Student: This site on a bacterial TetR/AcrR family transcriptional regulator looks awkward. Its helices display greasy and aromatic side chains (W93, Y95, M97, V98, Y101, V102), yet arginines R80, R91, R113 and R119 sit among them. A binder must cover the grease without stranding those positive charges. The binder is a 65-residue minibinder.
Target: MEPADLLERCYPGRRSESKKHILRCALALFNEHGVEATTIDTIRAESEMSVGAIYHHFENKEGLVAALYMAALEDQARLREYYLSDISTTREWVYAMVNSYVDWVVSQPDWARFQYQARFAVAKSGF
Starting binder: MSRIKEPFKEFFESFGFTEELREELKEEAEEVLEELKRRLGNVGNDGLNKAVVAEVEEWYEEFFV

Here is the predicted structure of the unmutated complex.
């Protein structure tokens, strides 16, 4: 029922296929080469999308980074809310807050690695 | 940020993080931290795992120490 892929959870359905494709390529390249070394042109070449198509969805590289970062945050919140949905004590609340984060990192290591490498860039942009 | 500190801070600001609540939860928070270290040891010992442990240790120090 719920998609296994994070981007399918964040952007369900057919209408966002180009956006999701660009984001998947960007995530892979950011993890392989780092955010600083990856340019829009490398993402264009990998995704086989035109520059115009990429700019249709994202203003610049910082926008791509922010979109990936926000998708990761939203997915963390989704898992956190699931853990919080059936608790009754403050003890259980502490467990839910920490364990949802840890379980997310274990299940989404590529997204977690991206998040740690990108956090200064996102903080500077004020997102 | 989405990490542990900001949601935790927001939660306690809503409920009032009293000294009594802090003391009640301290041993539970320590158990959670020790469980985390065991779980991440089972996944491997790379830089990501170290960063996660460090972040949770900072959370523990900020709110319970």
């Amino acid at each position: 029922m719920e998609p296994a892929d994070l981007l399918e959870r964040c952007y369900p359905g057919r209408r966002s296929e180009s956006k999701k494709h660009i984001l998947r390529c960007a995530l892979a390249l950011f993890n392989e080469h780092g955010v600083e070394a990856t340019t829009i042109d490398t993402i264009r070449a990998e995704s086989e999308m035109s520059v115009g198509a990429i700019y249709h969805h994202f203003e610049n590289k910082e926008g791509l980074v922010a979109a990936l970062y926000m998708a990761a945050l939203e997915d963390q919140a989704r898992l956190r809310e699931y853990y919080l949905s059936d608790i009754s004590t403050t003890r259980e609340w502490v467990y839910a807050m920490v364990n949802s984060y840890v379980d997310w990192v274990v299940s989404q290591p590529d997204w977690a690695r991206f998040q740690y490498q990108a956090r200064f860039a996102v903080a500077k942009s004020g997102f | 940020m989405s990490r542990i500190k900001e949601p935790f801070k927001e939660f306690f600001e809503s409920f009032g993080f009293t000294e009594e609540l802090r003391e009640e939860l301290k041993e539970e928070a320590e158990e959670v931290l020790e469980e985390l270290k065991r779980r991440l040891g089972n996944v491997g010992n790379d830089g990501l795992n170290k960063a996660v442990v460090a972040e949770v240790e900072e959370w523990y120090e900020e709110f319970f120490v």

Tutor: One caution first: every structure and verdict here is computed. A structure prediction model's interface score sorts better from worse, and no assay is involved. The starting binder is the first working design, and the model places it on the target without confidence, so its contacts can't be trusted.

Student: Take V32P, in the middle of binder helix 2. What happens?

Tutor: With no reliable pose, we can't say what V32 touches. The mutant is predicted to bind worse, so V32 stays. P32 has no dependable contacts either. The likely reason is internal: proline fits poorly in the middle of a helix.

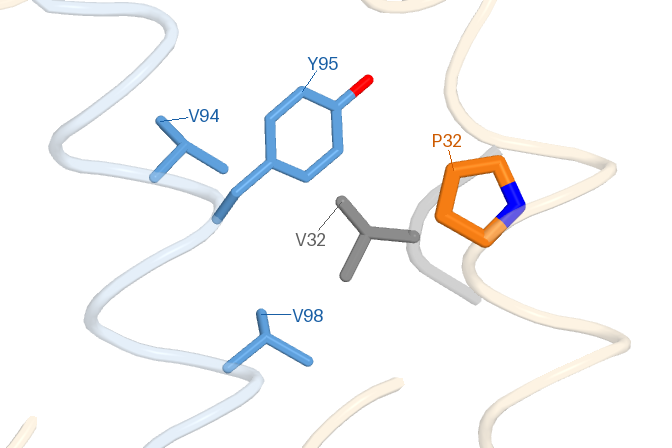
Close-up of V32P, with the old side chain in gray, the new one in orange and the target's V94, Y95 and V98 in blue. These views use one predicted model apiece and draw its polar contacts as dashes; the text goes by what most predictions agree on, which may be fewer bonds.

Student: Next, three substitutions together: S2T in the N-terminal loop, R39A on helix 2 and A51L on helix 3.

Tutor: The contacts of all three old residues are unknown. The trio brings a predicted loss, and the working design is unchanged. The new residues have no trustworthy contacts, so nothing shows which substitution is responsible.

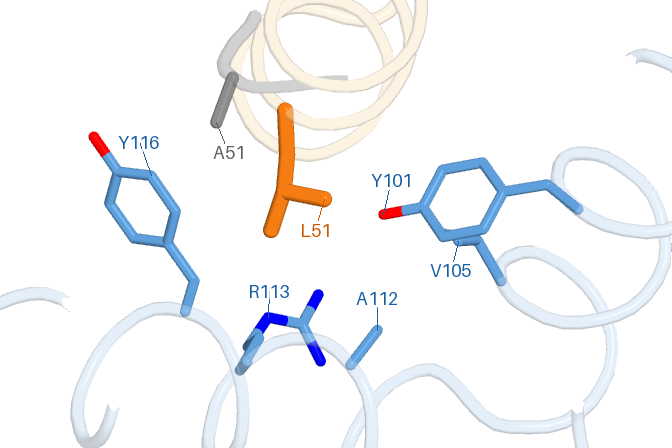
Close-up of A51L, with the target's Y101, V105, A112, R113 and Y116.

Student: What about F11I on helix 1? Both side chains are greasy.

Tutor: They are, but only phenylalanine is aromatic. F11's partners are not reliably placed. This mutant is predicted to bind worse, and F11 stays. I11 gains no dependable pose; losing the ring may be what hurts.

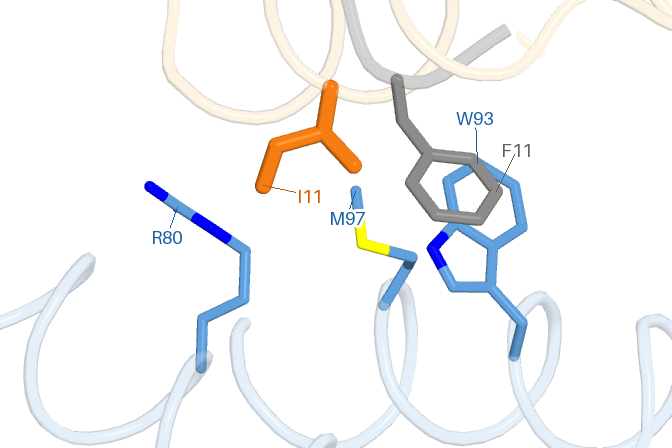
Close-up of F11I, the old binder laid onto the new pose, with the target's R80, W93 and M97.

Student: Now V43S, in the loop before helix 3, with L48S on helix 3.

Tutor: Neither old residue has a known partner. The pair is predicted to be damaging and is dropped. The contacts of S43 and S48 are equally uncertain. Both changes swap grease for a small polar group, which may cost packing, but the pair doesn't say where.

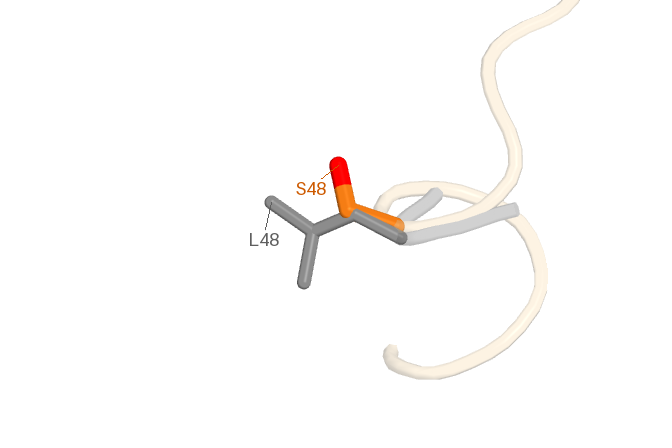
Close-up of L48S, the old binder laid onto the new pose, with no target residue close enough to be drawn.

Student: Then try L48A alone. It stays nonpolar, only smaller.

Tutor: L48's contacts are still unknown here. Again the prediction is a loss, and L48 remains. A48 has no confident placement, but since this is a single substitution, the result points to position 48 itself: leucine's bulk probably matters, beyond merely being nonpolar.

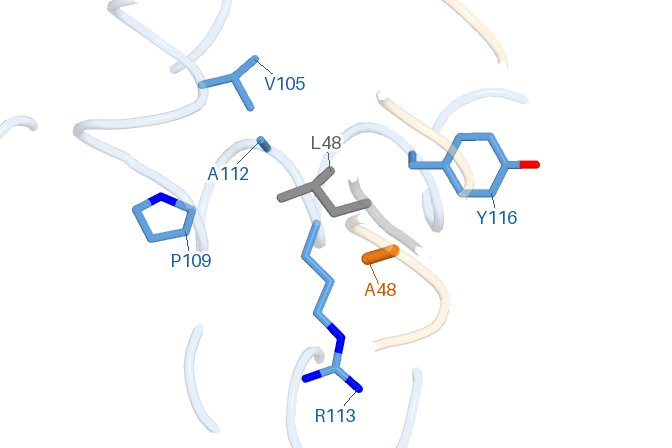
Close-up of L48A, with the target's V105, P109, A112, R113 and Y116.

Student: Another trio: R3Y in the N-terminal loop, E24F on helix 2 and V43A in the loop.

Tutor: None of the old residues has a trusted contact. Together the substitutions are predicted to be tolerated, with no real change, so they are not carried forward. The new side chains are not confidently placed, and opposing effects could be cancelling out.

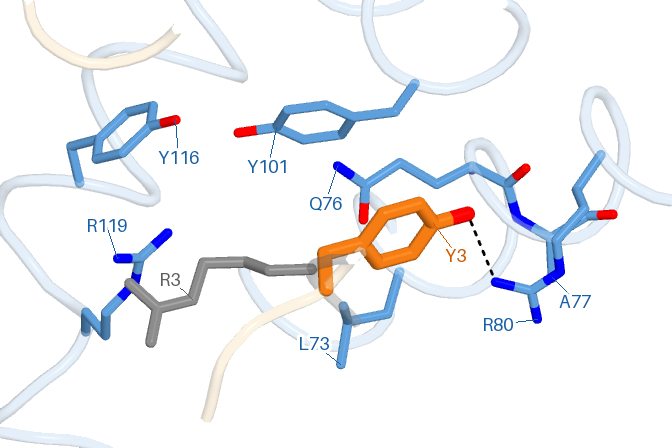
Close-up of R3Y, with the target's L73, Q76, A77, R80, Y101, Y116 and R119.

Student: E28D on helix 2 only shortens an acid. Does that register?

Tutor: E28 has no dependable partner to compare. The mutant is predicted to bind better, and D28 enters the working design. Now there are contacts to read: D28 packs against the target's R91 and forms a salt bridge with it. Opposite charges suit each other, though that doesn't explain why the shorter acid does better.

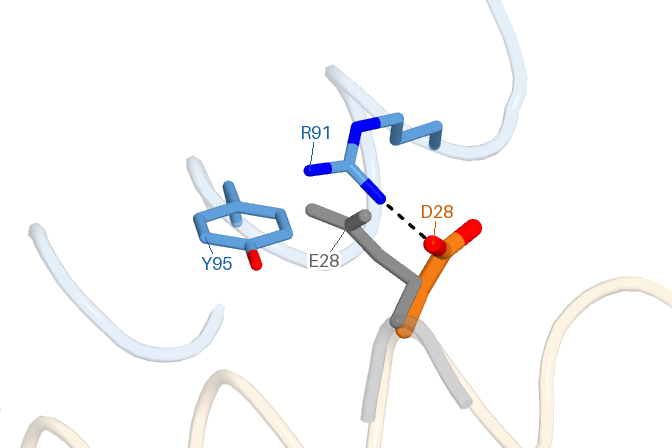
Close-up of E28D, with the target's R91 and Y95.

Student: And D28E combined with E35A, also on helix 2?

Tutor: D28 holds the target's R91 through that salt bridge, while E35 makes only marginal contact with the target's Y95. The double mutant is predicted to bind worse, so D28 and E35 stay. The confident pose disappears for both positions. The D28E half fits the previous result; what E35A adds is unclear.

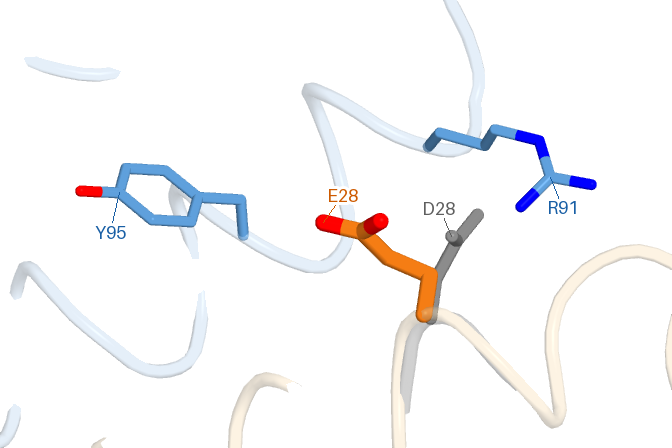
Close-up of D28E, with the target's R91 and Y95.

Student: What does N45Q do, in the loop between helices 2 and 3?

Tutor: N45 has no lasting contact with the target. The substitution is predicted to be neutral, and N45 is kept. Q45 finds no steady partner either, although binder V56 loses its contact with the target's V98. A polar-for-polar swap away from the interface would be expected to matter little.

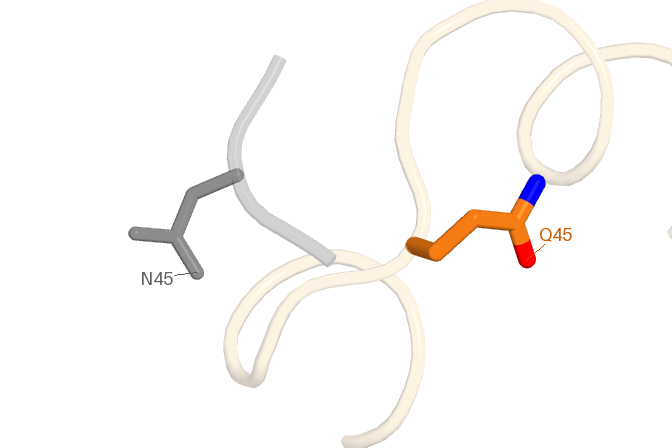
Close-up of N45Q, the old binder laid onto the new pose, with no target residue close enough to be drawn.

Student: On helix 1, P7L and F11Y together?

Tutor: P7 rests on the target's R80 and M97, and F11 on its W93. The prediction is a large gain, and both substitutions are carried forward. L7 keeps R80 but drops M97, while Y11 keeps W93 and adds M97. Elsewhere, binder F8 reaches V98 and V52 reaches V102; R3 leaves Q76 and sits near R80, a like charge. Tyrosine keeps the aromatic ring, which may help, but the pair can't be separated.

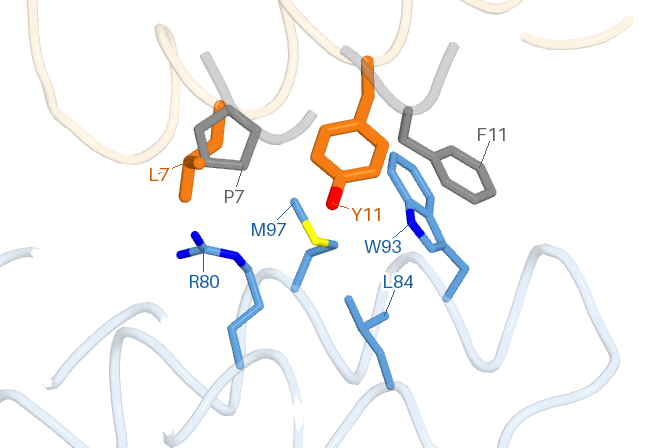
Close-up of F11Y and P7L, with the target's R80, L84, W93 and M97.

Student: Then F8R on helix 1, with V32L on helix 2.

Tutor: F8 packs on the target's W93, M97 and V98; V32 covers its Y95 and V98. The double mutant is predicted to bind far worse, and both old residues stay. Neither R8 nor L32 has a confident pose. A charged arginine is a poor match for F8's greasy surroundings, though V32L may contribute.

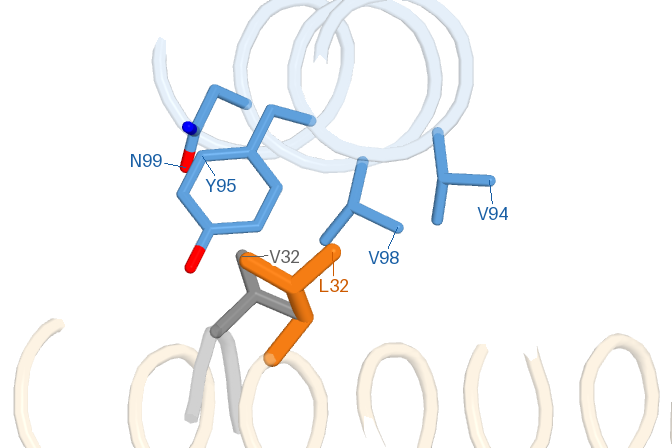
Close-up of V32L, with the target's V94, Y95, V98 and N99.

Student: Next come R3E in the N-terminal loop, I4F at the start of helix 1, and N45Q again.

Tutor: R3 touches the target's L73 and Y101 but lies near like-charged R80. I4 packs on V98 and Y101, and N45 touches nothing steadily. The predicted effect is negligible, so the working design stands. E3 now forms a salt bridge with the target's R119, hydrogen-bonds to Y69 and packs on Y69 and L73. F4 keeps I4's partners, Q45 still has none, and F8 loses V98. The new charge pairing looks favorable, yet yields no predicted gain here.

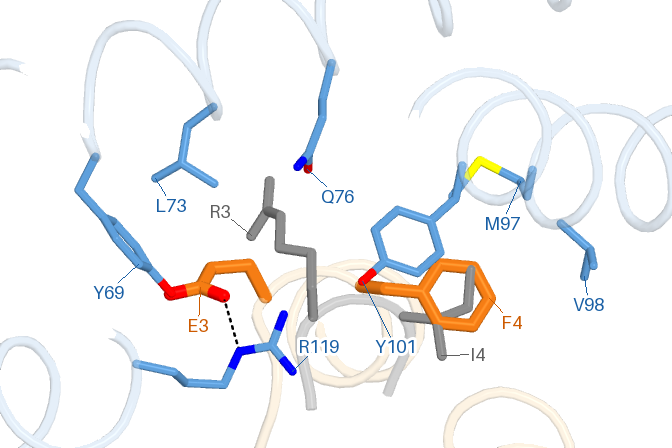
Close-up of R3E and I4F, with the target's Y69, L73, Q76, M97, V98, Y101 and R119.

Student: Keep R3E and I4F, but pair them with A51D on helix 3 instead?

Tutor: R3 and I4 start from the same contacts, and A51 packs on the target's Y116. This mutant is predicted to bind better, and all three substitutions join the working design. E3 packs against R119, F4 adds M97 to V98 and Y101, and D51 stays on Y116. Binder S2 gains L73, and Y11 packs on and hydrogen-bonds to R80. In exchange, F8 and V56 lose V98, and E24 loses a hydrogen bond to T90. Comparison with the previous trio hints that A51D helps, without proving it.

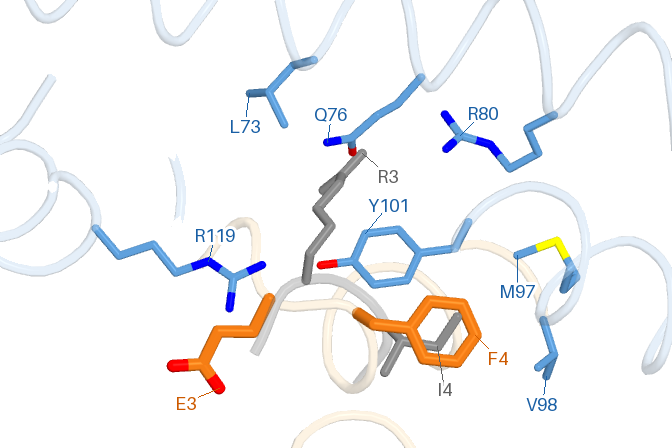
Close-up of I4F and R3E, with the target's L73, Q76, R80, M97, V98, Y101 and R119.

Student: What if helix 3 becomes greasier, with D51F and V52L?

Tutor: D51 packs on the target's Y116, and V52 on its Y101 and V105. A large predicted loss follows, and D51 and V52 stay. Locally, little is missing: F51 still meets Y116, and L52 even adds V102. Farther away, E3 trades R119 for L73, S2 loses L73 and L7 loses R80, while F8 gains V94 and L25 gains R91. These contacts don't explain the size of the drop.

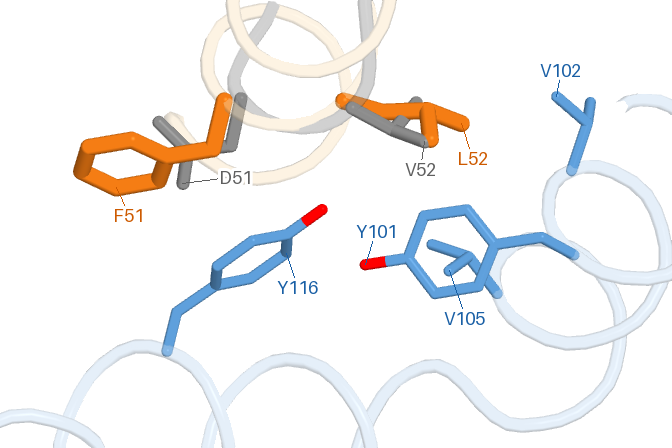
Close-up of V52L and D51F, with the target's Y101, V102, V105 and Y116.

Student: Now F4A and L7E on helix 1, with E55Q on helix 3.

Tutor: F4 packs on the target's M97, V98 and Y101, and L7 on its R80. E55 hydrogen-bonds to Y101 and Y116, packs on Y101 and forms a salt bridge with R119. The trio is predicted to be severely damaging and is rejected. No confident contacts survive at these positions. Neutral glutamine can't form E55's salt bridge, and alanine lacks F4's ring; their shares of the loss are unknown.

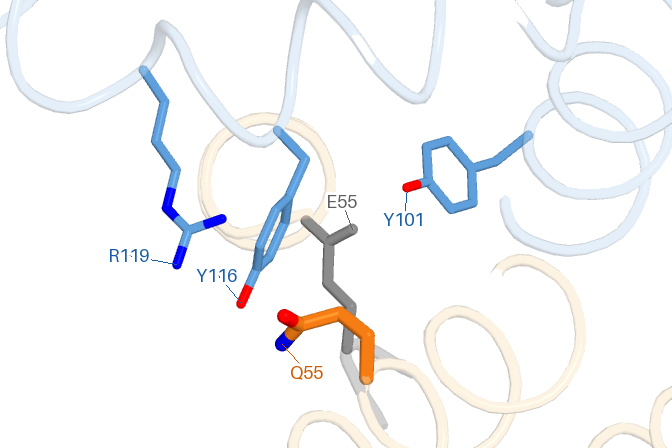
Close-up of E55Q, with the target's Y101, Y116 and R119.

Student: Could D28W on helix 2 exploit the aromatic neighborhood?

Tutor: D28 packs on the target's R91 and holds it in a salt bridge. The mutant is predicted to bind far worse, so D28 stays. W28 has no trusted pose. Tryptophan carries no negative charge to pair with R91, and it is much bulkier.

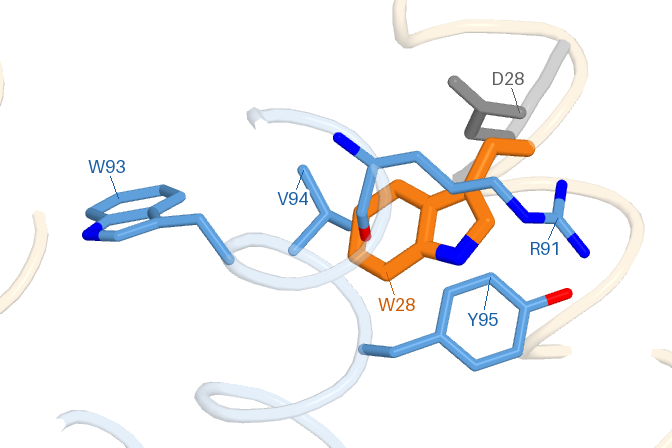
Close-up of D28W, the variant laid onto the earlier design's pose, with the target's R91, W93, V94 and Y95.

Student: F4I and F15K on helix 1, plus V32I on helix 2?

Tutor: F4 covers the target's M97, V98 and Y101; F15 packs on W93; V32 packs on Y95 and V98. A steep loss is predicted, and none is adopted. I4 loses V98, K15 has no steady partner, and I32 keeps its contacts and adds V94. Binder M1 gains Y101, L7 gains M97 and F8 gains V94, but S2 loses L73, E3 loses R119 and Y11 loses its hydrogen bond to R80. Replacing an aromatic ring with a charge beside W93 is a plausible culprit, not an isolated one.

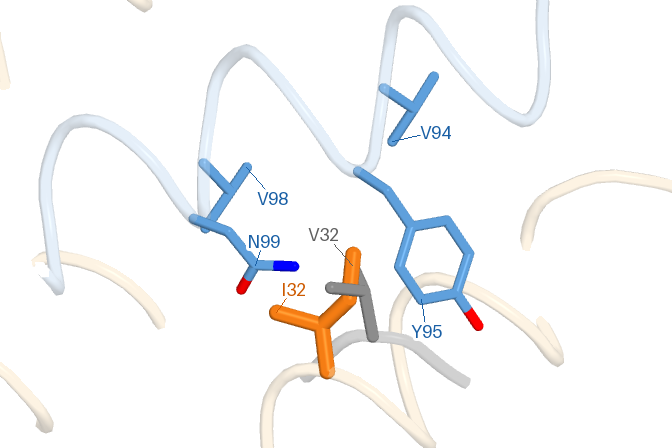
Close-up of V32I, with the target's V94, Y95, V98 and N99.

Student: And L36V on helix 2?

Tutor: L36 packs on the target's V102. The substitution is predicted to be tolerated, neither better nor worse, so L36 stays. V36 still packs on V102, as a similar nonpolar side chain might. Around it, E31 picks up a hydrogen bond to Y95 as E35 loses its contacts there, and S2 loses L73.

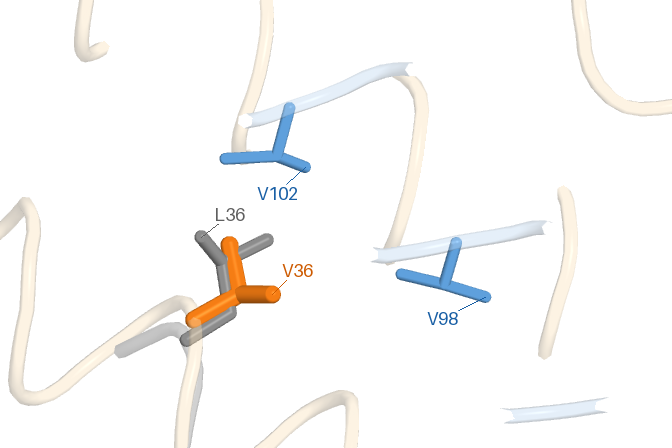
Close-up of L36V, with the target's V98 and V102.

Student: F12M on helix 1, F17W in the loop after it, and D51Y on helix 3?

Tutor: F12 and F17 both pack on the target's W93, and D51 on its Y116. Together they are predicted to bind much worse, and the working design holds. M12 keeps W93, W17 loses steady contact, and Y51 stays on Y116. Y11 loses R80 and S2 loses L73, though L7 gains M97 and E31 a hydrogen bond to Y95. Poorer aromatic cover of W93 may contribute, but the three can't be separated.

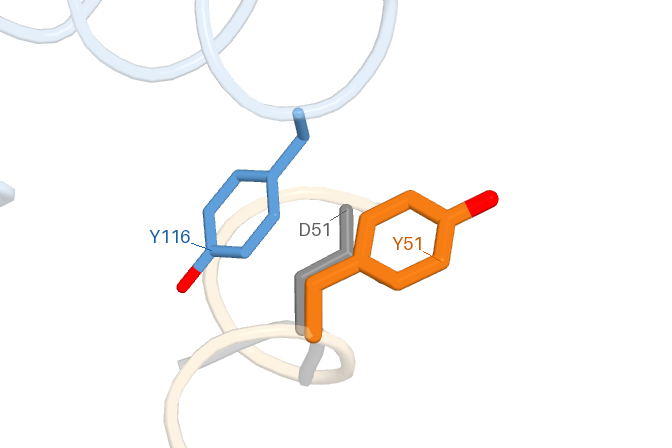
Close-up of D51Y, with the target's Y116.

Student: So which design finishes best?

Tutor: The one carrying R3E, I4F, P7L, F11Y, E28D and A51D. It is predicted to bind far better than the start, with a confident interface.
Final binder: MSEFKELFKEYFESFGFTEELREELKEDAEEVLEELKRRLGNVGNDGLNKDVVAEVEEWYEEFFV

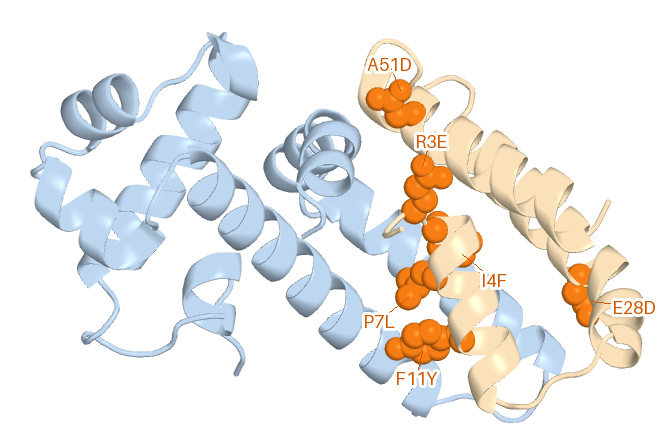
The whole final complex, with the target in pale blue, the binder in pale orange and the side chains that differ from the start as orange spheres.

Student: What, then, does this target want from a binder?

Tutor: The predictions favor an aromatic face on helix 1: F4, F8, Y11, F12 and F15, with F17 just beyond, gather around the target's W93, M97, V98 and Y101. F11I alone is predicted to hurt; the evidence at the other positions comes from combinations. On helix 2, position 28 wants a compact acid facing R91: aspartate beats glutamate, and tryptophan fails badly. V32 packs on Y95 and V98, and proline there is unfavorable. Position 36 accepts leucine or valine.

On helix 3, L48 fills a pocket lined by V105, P109, A112, R113 and Y116, and shrinking it to alanine costs predicted binding. E55 pairs with R119, and E3 lies against the same arginine; acids look suitable at both, though neither is tested alone. Aspartate at 51 appears in a better design, while leucine, phenylalanine and tyrosine appear only in worse ones, always with other changes. What to avoid, then, is a positive charge in the aromatic patch, the loss of an acid facing an arginine, and the assumption that more grease always helps.